The starting design is a nanobody that sits on the ADP-ribose pyrophosphatase YjhB, a NUDIX-family protein from Verrucomicrobiaceae, mainly through its CDR3 loop. Every structure and change in binding described here is computed, not measured.

Target, possibly a single domain: MHPHIPTEARLASRVILIDEQDRVLFFRGTEPLTGKTFWLMPGGGLDTGESFEDAARRELYEETGITAPLSTCVWFRRHRHTWNGQDADQFERFFVARTRSTQAISGTNPDSYMSELRWWSLSELIDSTDDFAPRRIAHLLPAILRADFPELPIDCGV

Starting design: QVQLQESGGGLVQSGGSLRLSCAASRNILSLNEMGWYRQAPGNQRELVASIARSGIIYYVDSVKGRFTISRDIAENTVYLQMNSLNPEDTAVYYCKGRKSGMVVDIDYWGKGTQVTVSS

Co-folded model of the target and the binder:
């Protein structure tokens, strides 16, 4: 059963980008009002008339310089939060792509609130106390690494 | 940082035409959408027309058939051709650019250009 796409939320796509060592790429961000840091996968909002898949390809290329085939949608989430003192409401779809980490990441500048990127292994994600989006990344990732993709997207939570 | 600079405003008689220009400091295709807003004294700023990176265009009903939004990607400029102007079109016209961010959108605004339509 496909999840309902809410009309009132910002629609975005994310890419679970995996290298040949089964590590996942995240960008570190900082919330401008609170200073809290978090890790977020490549991605961003849909343009008018754009599909989730096309947005995923575009954002991946813009942020990393990488072009790669995408899986079907494997996860979704609805995330209501506060950003710079304003309420925000996001609906995200997640796609899987693979690349080689030996390629230099050569994307355009990330947003001003993003500072660095890092490849994370599953063992590092399990051991980390950092905040990741989705928070359950270490629990959900093993199936993705095995390419055991769900028939329908899983709600990956906040 | 994107800077937007409007030009082309002025005084025009009812029934007349004006063309507004919005020059961007960076490639306009780096923005997900550009558009024109206007604000008359005592009113809220309202959308007039927008053009997405893809080329999809929107107009508010009150200007359909009279106004045309267009762009010149090579010149990093968005235009608003305003025909059949009437006094109700009198307002400050603002150029807006929207960039889709990883977490939130970022809005960029010009300083505005005055359009005054006399009867």

Numbering runs sequentially along each chain, with no antibody scheme. In CDR3, Met102, Val103 and Val104 lie on a largely hydrophobic target patch that includes Phe38, Leu40, Trp83 and Tyr113. Binder Ser100 hydrogen-bonds to target Arg10 and Gly45, and binder Asp105 forms a salt bridge with Arg10. From CDR1 and CDR2, Asn32, Arg53 and Ile56 meet target Asp47, Glu62 and Thr48, respectively.

Each design modifies the incumbent, the best so far, and its swaps carry forward only if it takes over.

## Design 1

With Lys99Arg and Asp105Val in CDR3, the modelled complex is likely looser than the incumbent's. Arg99 gains a salt bridge to target Asp111, but Val105 merely packs against target Arg10, where aspartate paired with its charge. The lost pairing may outweigh the new one.

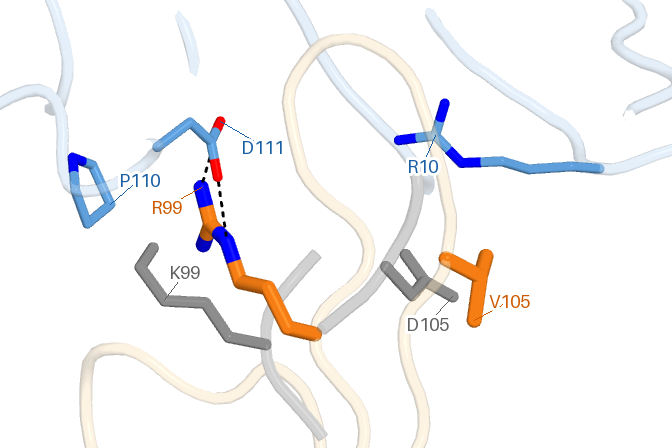
Lys99Arg and Asp105Val with target Arg10, Pro110 and Asp111; old side chains are gray, new ones orange and target residues blue. Throughout, dashed lines are the polar contacts of just the one model drawn; a bond that most other predictions lack is treated as absent in the text.

## Design 2

Calculations indicate that Ser100Asn with Gly101Pro disfavors complex formation. Asn100 trades serine's hydrogen bonds to target Arg10 and Gly45 for one to Asp47, which binder Asn32 releases. Pro101 keeps its backbone bond to Arg10 but stiffens the loop, so either swap could be responsible.

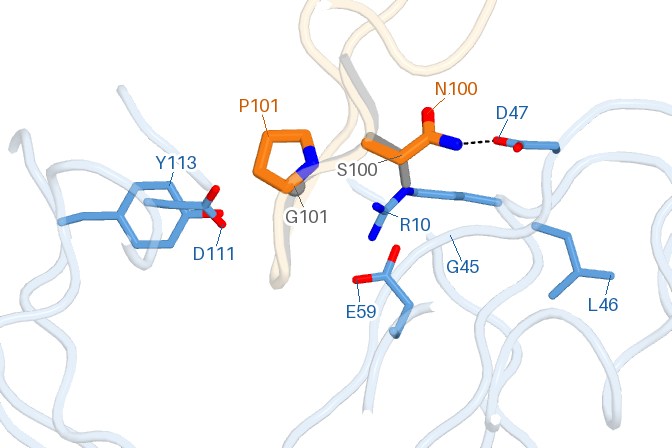
Ser100Asn and Gly101Pro with target Arg10, Gly45, Asp47 and Tyr113.

## Design 3

When Lys99Ile and Val103Ile are applied, predicted binding should stay about the same. Ile99 only grazes target Pro110, where lysine had no steady partner. Ile103 keeps valine's backbone bonds and extends its packing to target Leu40 and Met114, suggesting spare room. The incumbent stays.

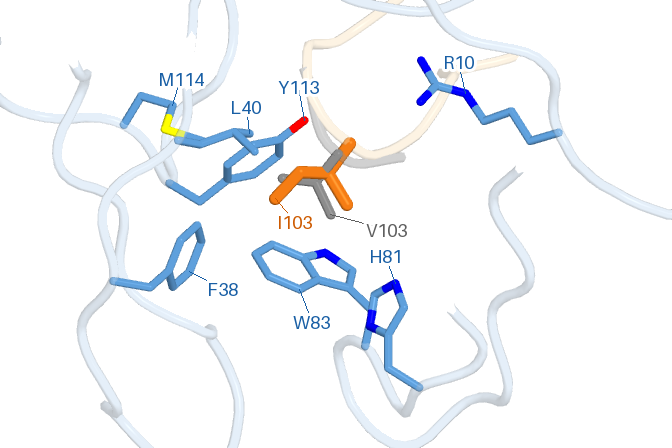
Val103Ile with target Phe38, Leu40, Trp83, Tyr113 and Met114.

## Design 4

The predicted affinity of the Gly101Asp variant comes out behind the incumbent's. The backbone bond to target Arg10 survives, but the new carboxylate sits near target Asp111, and binder Met102 loses its backbone bond to Tyr113. Charge repulsion is a plausible cost in this pose.

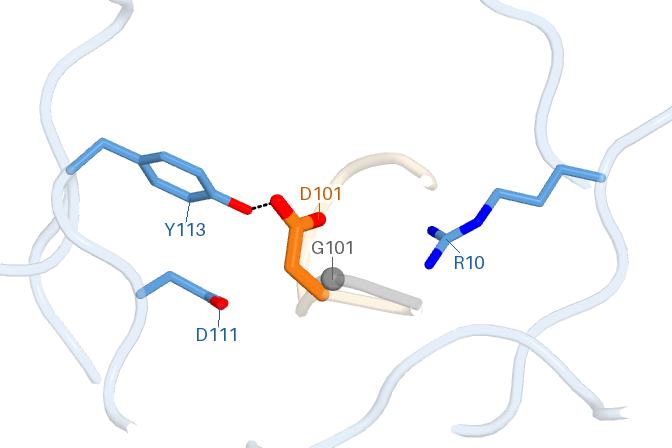
Gly101Asp with target Arg10, Asp111 and Tyr113.

## Design 5

Modelling Asn32Asp with Arg98His suggests poorer binding. Position 32 replaces a hydrogen bond to target Asp47 with a like charge beside it, and His98 gives up arginine's faint touch on target Thr48. Binder Ser100 also loses its bonds to Arg10 and Gly45, so repulsion may be only part of the cause.

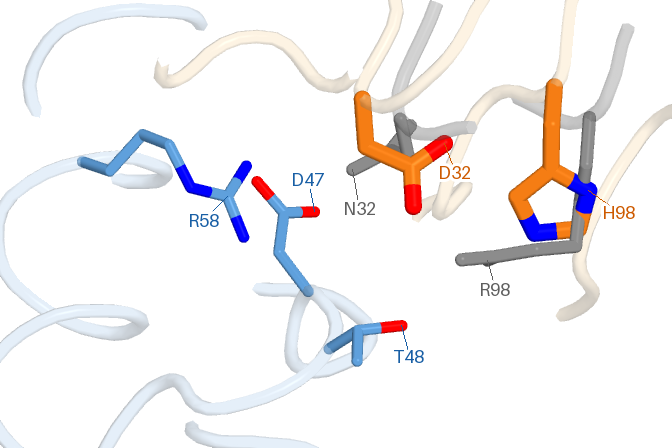
Asn32Asp and Arg98His with target Asp47, Thr48 and Arg58.

## Design 6

The binder bearing Val103Trp is predicted to form a looser complex. The indole reaches target His79 and hydrogen-bonds to His81, but valine's packing on Phe38 and backbone bond to Gln90 disappear. As the loop sits here, the large ring may fit only by disturbing its neighbors.

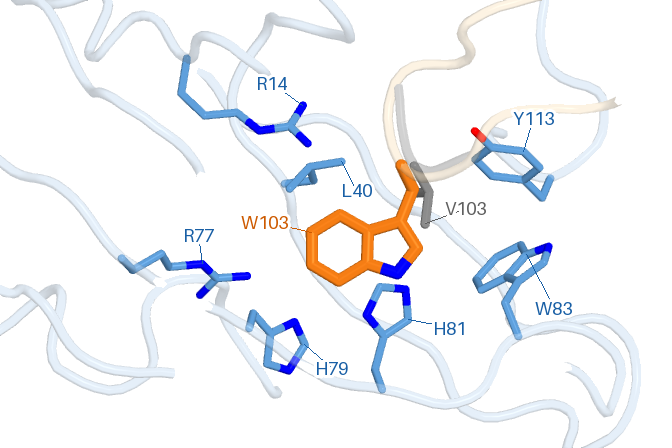
Val103Trp with target Leu40, His79, His81, Trp83 and Tyr113.

## Design 7

Lys99Gln with Ser100Trp strongly disfavors complex formation in the calculations. No reliable pose emerges, so new contacts cannot be read. Lys99 had no steady partner, whereas Ser100 bonded to target Arg10 and Gly45, making tryptophan's bulk the likelier but unproven cause.

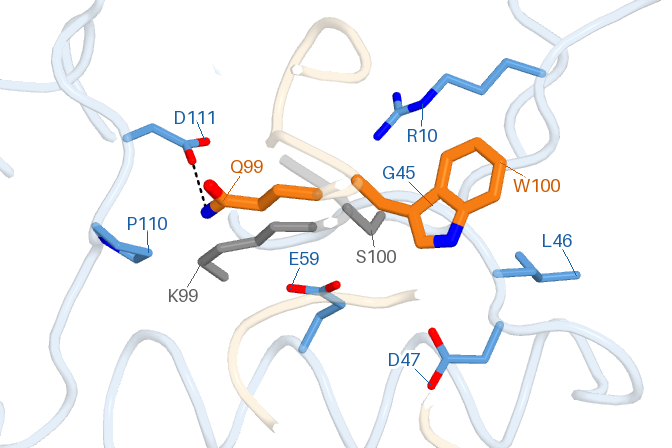
Lys99Gln and Ser100Trp with target Arg10, Gly45, Asp47 and Asp111.

## Design 8

With Gly101Ile, predicted binding should weaken. Isoleucine keeps the backbone bond to target Arg10 and adds packing on Asp111 and Tyr113, while neighboring binder residues gain contacts with Arg10. These gains do not explain the result, though a hydrocarbon against Asp111's charge may be costly.

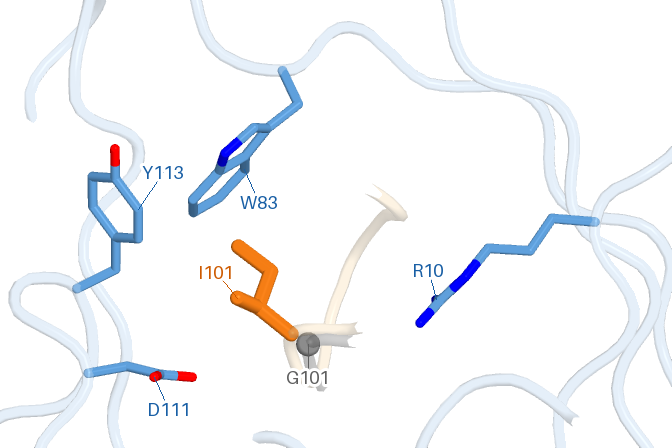
Gly101Ile with target Arg10, Trp83, Asp111 and Tyr113.

## Design 9

The computed affinity of the Arg53Pro and Ser100Thr variant falls behind. Proline removes CDR2's salt bridge to target Glu62. Thr100 keeps the bond to target Gly45 but exchanges Arg10 for Asp47 and Glu59, and binder Val103 loses its bond to Gln90. The two swaps' effects cannot be separated.

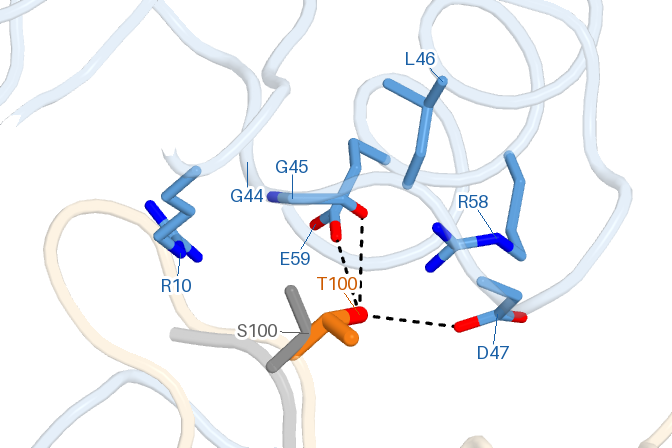
Ser100Thr with target Arg10, Gly45, Asp47 and Glu59.

## Design 10

Modelling Ile56Val with Gly101Thr suggests essentially unchanged binding. The shorter Val56 loses hold of target Thr48, which binder Glu33 and Tyr58 pick up. Thr101 keeps the backbone bond to target Arg10 and adds a hydrogen bond to Tyr113. Gains and losses may cancel, and the incumbent stays.

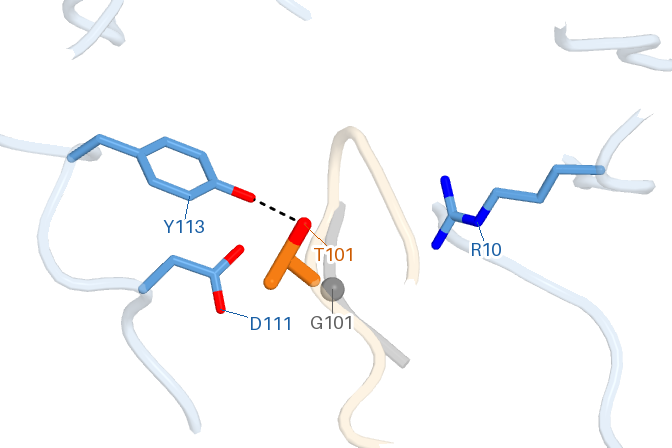
Gly101Thr with target Arg10, Asp111 and Tyr113.

## Design 11

With Glu33Pro and Arg98Thr, the modelled complex is likely looser. Both original residues only brush target Thr48, and neither replacement finds a steady partner. The cost may be indirect, since binder Ser100 loses its bonds to target Arg10 and Gly45, as it did when Arg98 last changed.

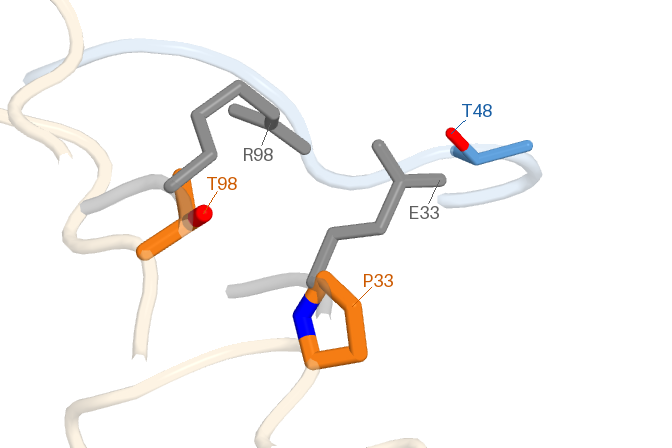
Glu33Pro and Arg98Thr with target Thr48.

## Design 12

Calculations indicate that Val103Trp with Val104Trp disfavors complex formation. Trp103 keeps valine's backbone bonds and spreads to target Arg77, His79 and His81, while Trp104 trades packing on Tyr113 for Ala88. The broader contact does not explain the decline, though adjacent indoles could strain the loop.

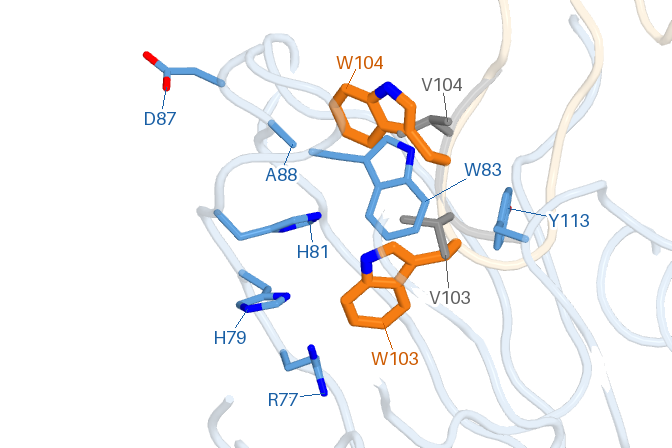
Val103Trp and Val104Trp with target Arg77, His79, His81, Trp83, Ala88 and Tyr113.

## Design 13

When Asn32Arg and Gly101Asp are applied, predicted binding should strengthen. The pose shifts: Arg32 leaves target Asp47 for salt bridges with Glu59 and Glu62, while binder Arg53 lets go of Glu62. Asp101 now hydrogen-bonds to target Asn84 and Tyr113, and through its backbone to Trp83, with no close approach to Asp111.

Gly101Asp alone fared worse, so Arg32 probably helps by favoring a pose that suits the aspartate. This design becomes the incumbent.

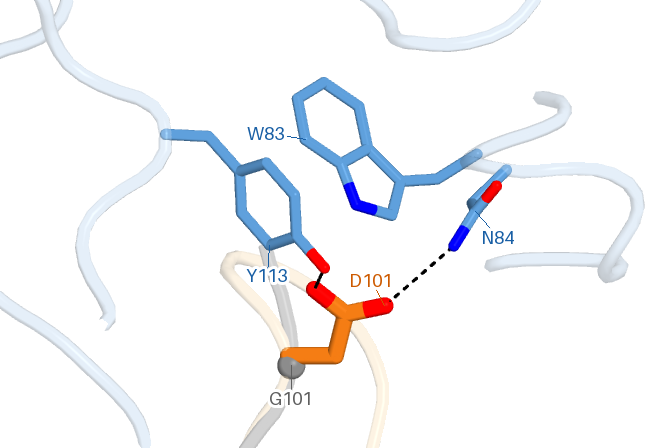
Gly101Asp with target Trp83, Asn84 and Tyr113, the old binder laid onto the new pose.

## Design 14

The predicted affinity of the Ile56Ser and Val103Trp variant comes out ahead. Position 56 now has no steady target contact with either side chain. Trp103 retains valine's packing on target His81, Trp83 and Gln90 and adds Leu40. The shifted pose seems to accommodate a ring that the original did not favor, though Ser56 may also contribute. Both swaps carry forward.

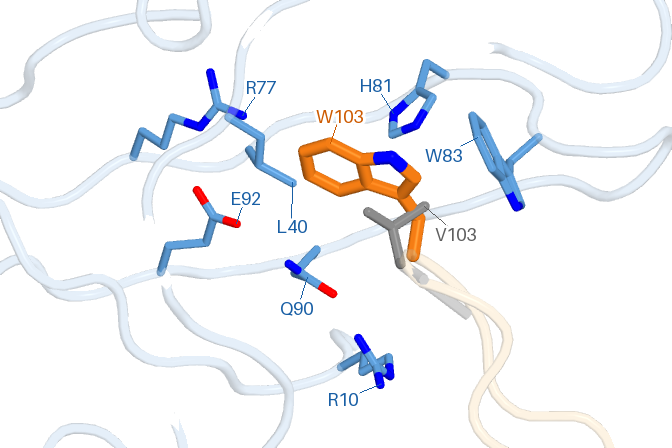
Val103Trp with target Leu40, His81, Trp83 and Gln90.

## Design 15

Modelling Ser50Arg with Val104Met suggests far poorer binding, and yields no trustworthy pose. In the incumbent, Ser50 in CDR2 skims target Thr48 and Val104 rests on target Ala88. Either longer side chain could crowd the interface, but that remains a guess.

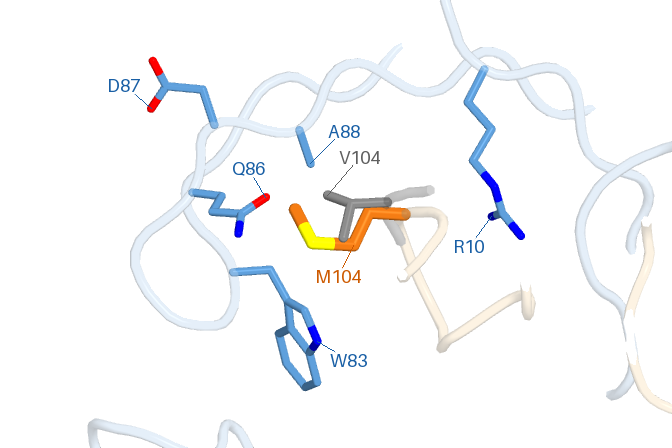
Val104Met with target Trp83, Gln86, Asp87 and Ala88.

## Design 16

With Arg32Asn, a return to the starting residue, the modelled complex is likely tighter. The incumbent's Arg32 pairs with target Asp47 and Glu62 but lies near target Arg58, while asparagine only grazes Asp47. Binder Arg98 takes up the Asp47 salt bridge, and Asp101 loses its bonds to Asn84 and Tyr113.

Relief of repulsion from Arg58 may explain the gain, with Arg32 no longer needed once Ser56 and Trp103 are present. The swap is kept.

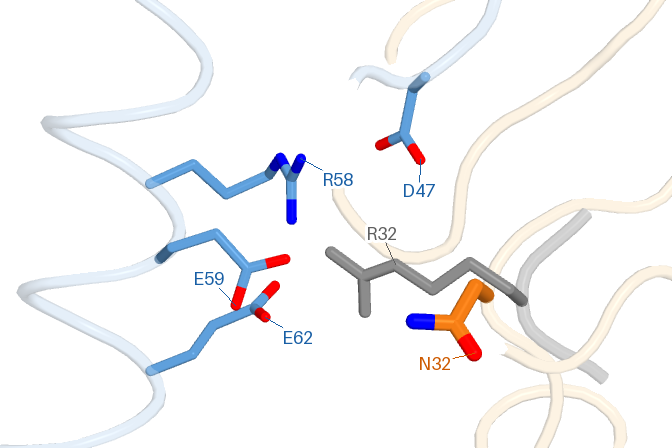
Arg32Asn with target Asp47, Arg58, Glu59 and Glu62.

## What the target wants

Design 16 is the overall best. It carries Ile56Ser, Gly101Asp and Val103Trp, has a confidently modelled interface, and is predicted to bind far better than the start.

Final design: QVQLQESGGGLVQSGGSLRLSCAASRNILSLNEMGWYRQAPGNQRELVASIARSGSIYYVDSVKGRFTISRDIAENTVYLQMNSLNPEDTAVYYCKGRKSDMWVDIDYWGKGTQVTVSS

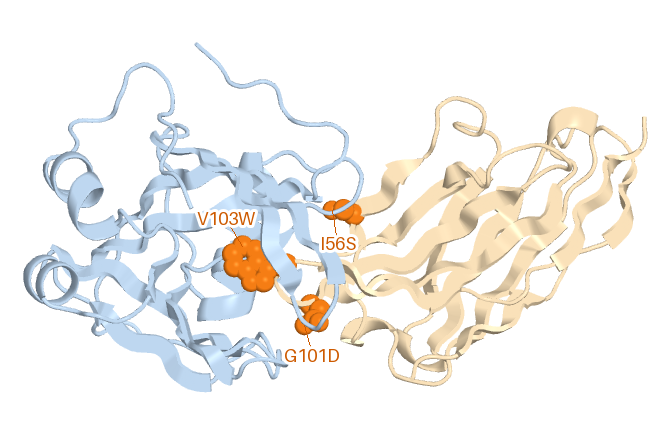
The final complex, with the target pale blue, the binder pale orange and side chains that differ from the start as orange spheres.

The predictions favor a hydrophobic CDR3 tip. Met102, never varied, packs on target Phe38, Leu40, Trp83 and Tyr113. Trp103 fills out that patch toward His81 and Gln90, and a compact Val104 rests on Ala88.

Around the tip they favor polar partners: a small Ser100 and an acidic Asp105 for target Arg10, Asp101 for Trp83, and Arg98 for Asp47. Binder Glu33 and Tyr58 hold target Thr48, and position 32 ends up best as neutral asparagine.

They argue against acids beside target Asp111, an acid at binder position 32, and bulk at 50, 100 or 104, although most of that evidence comes from paired swaps. Above all, the preferences depend on the pose: Asp101 and Trp103 each lower predicted binding alone in the starting design, yet both belong to the best one.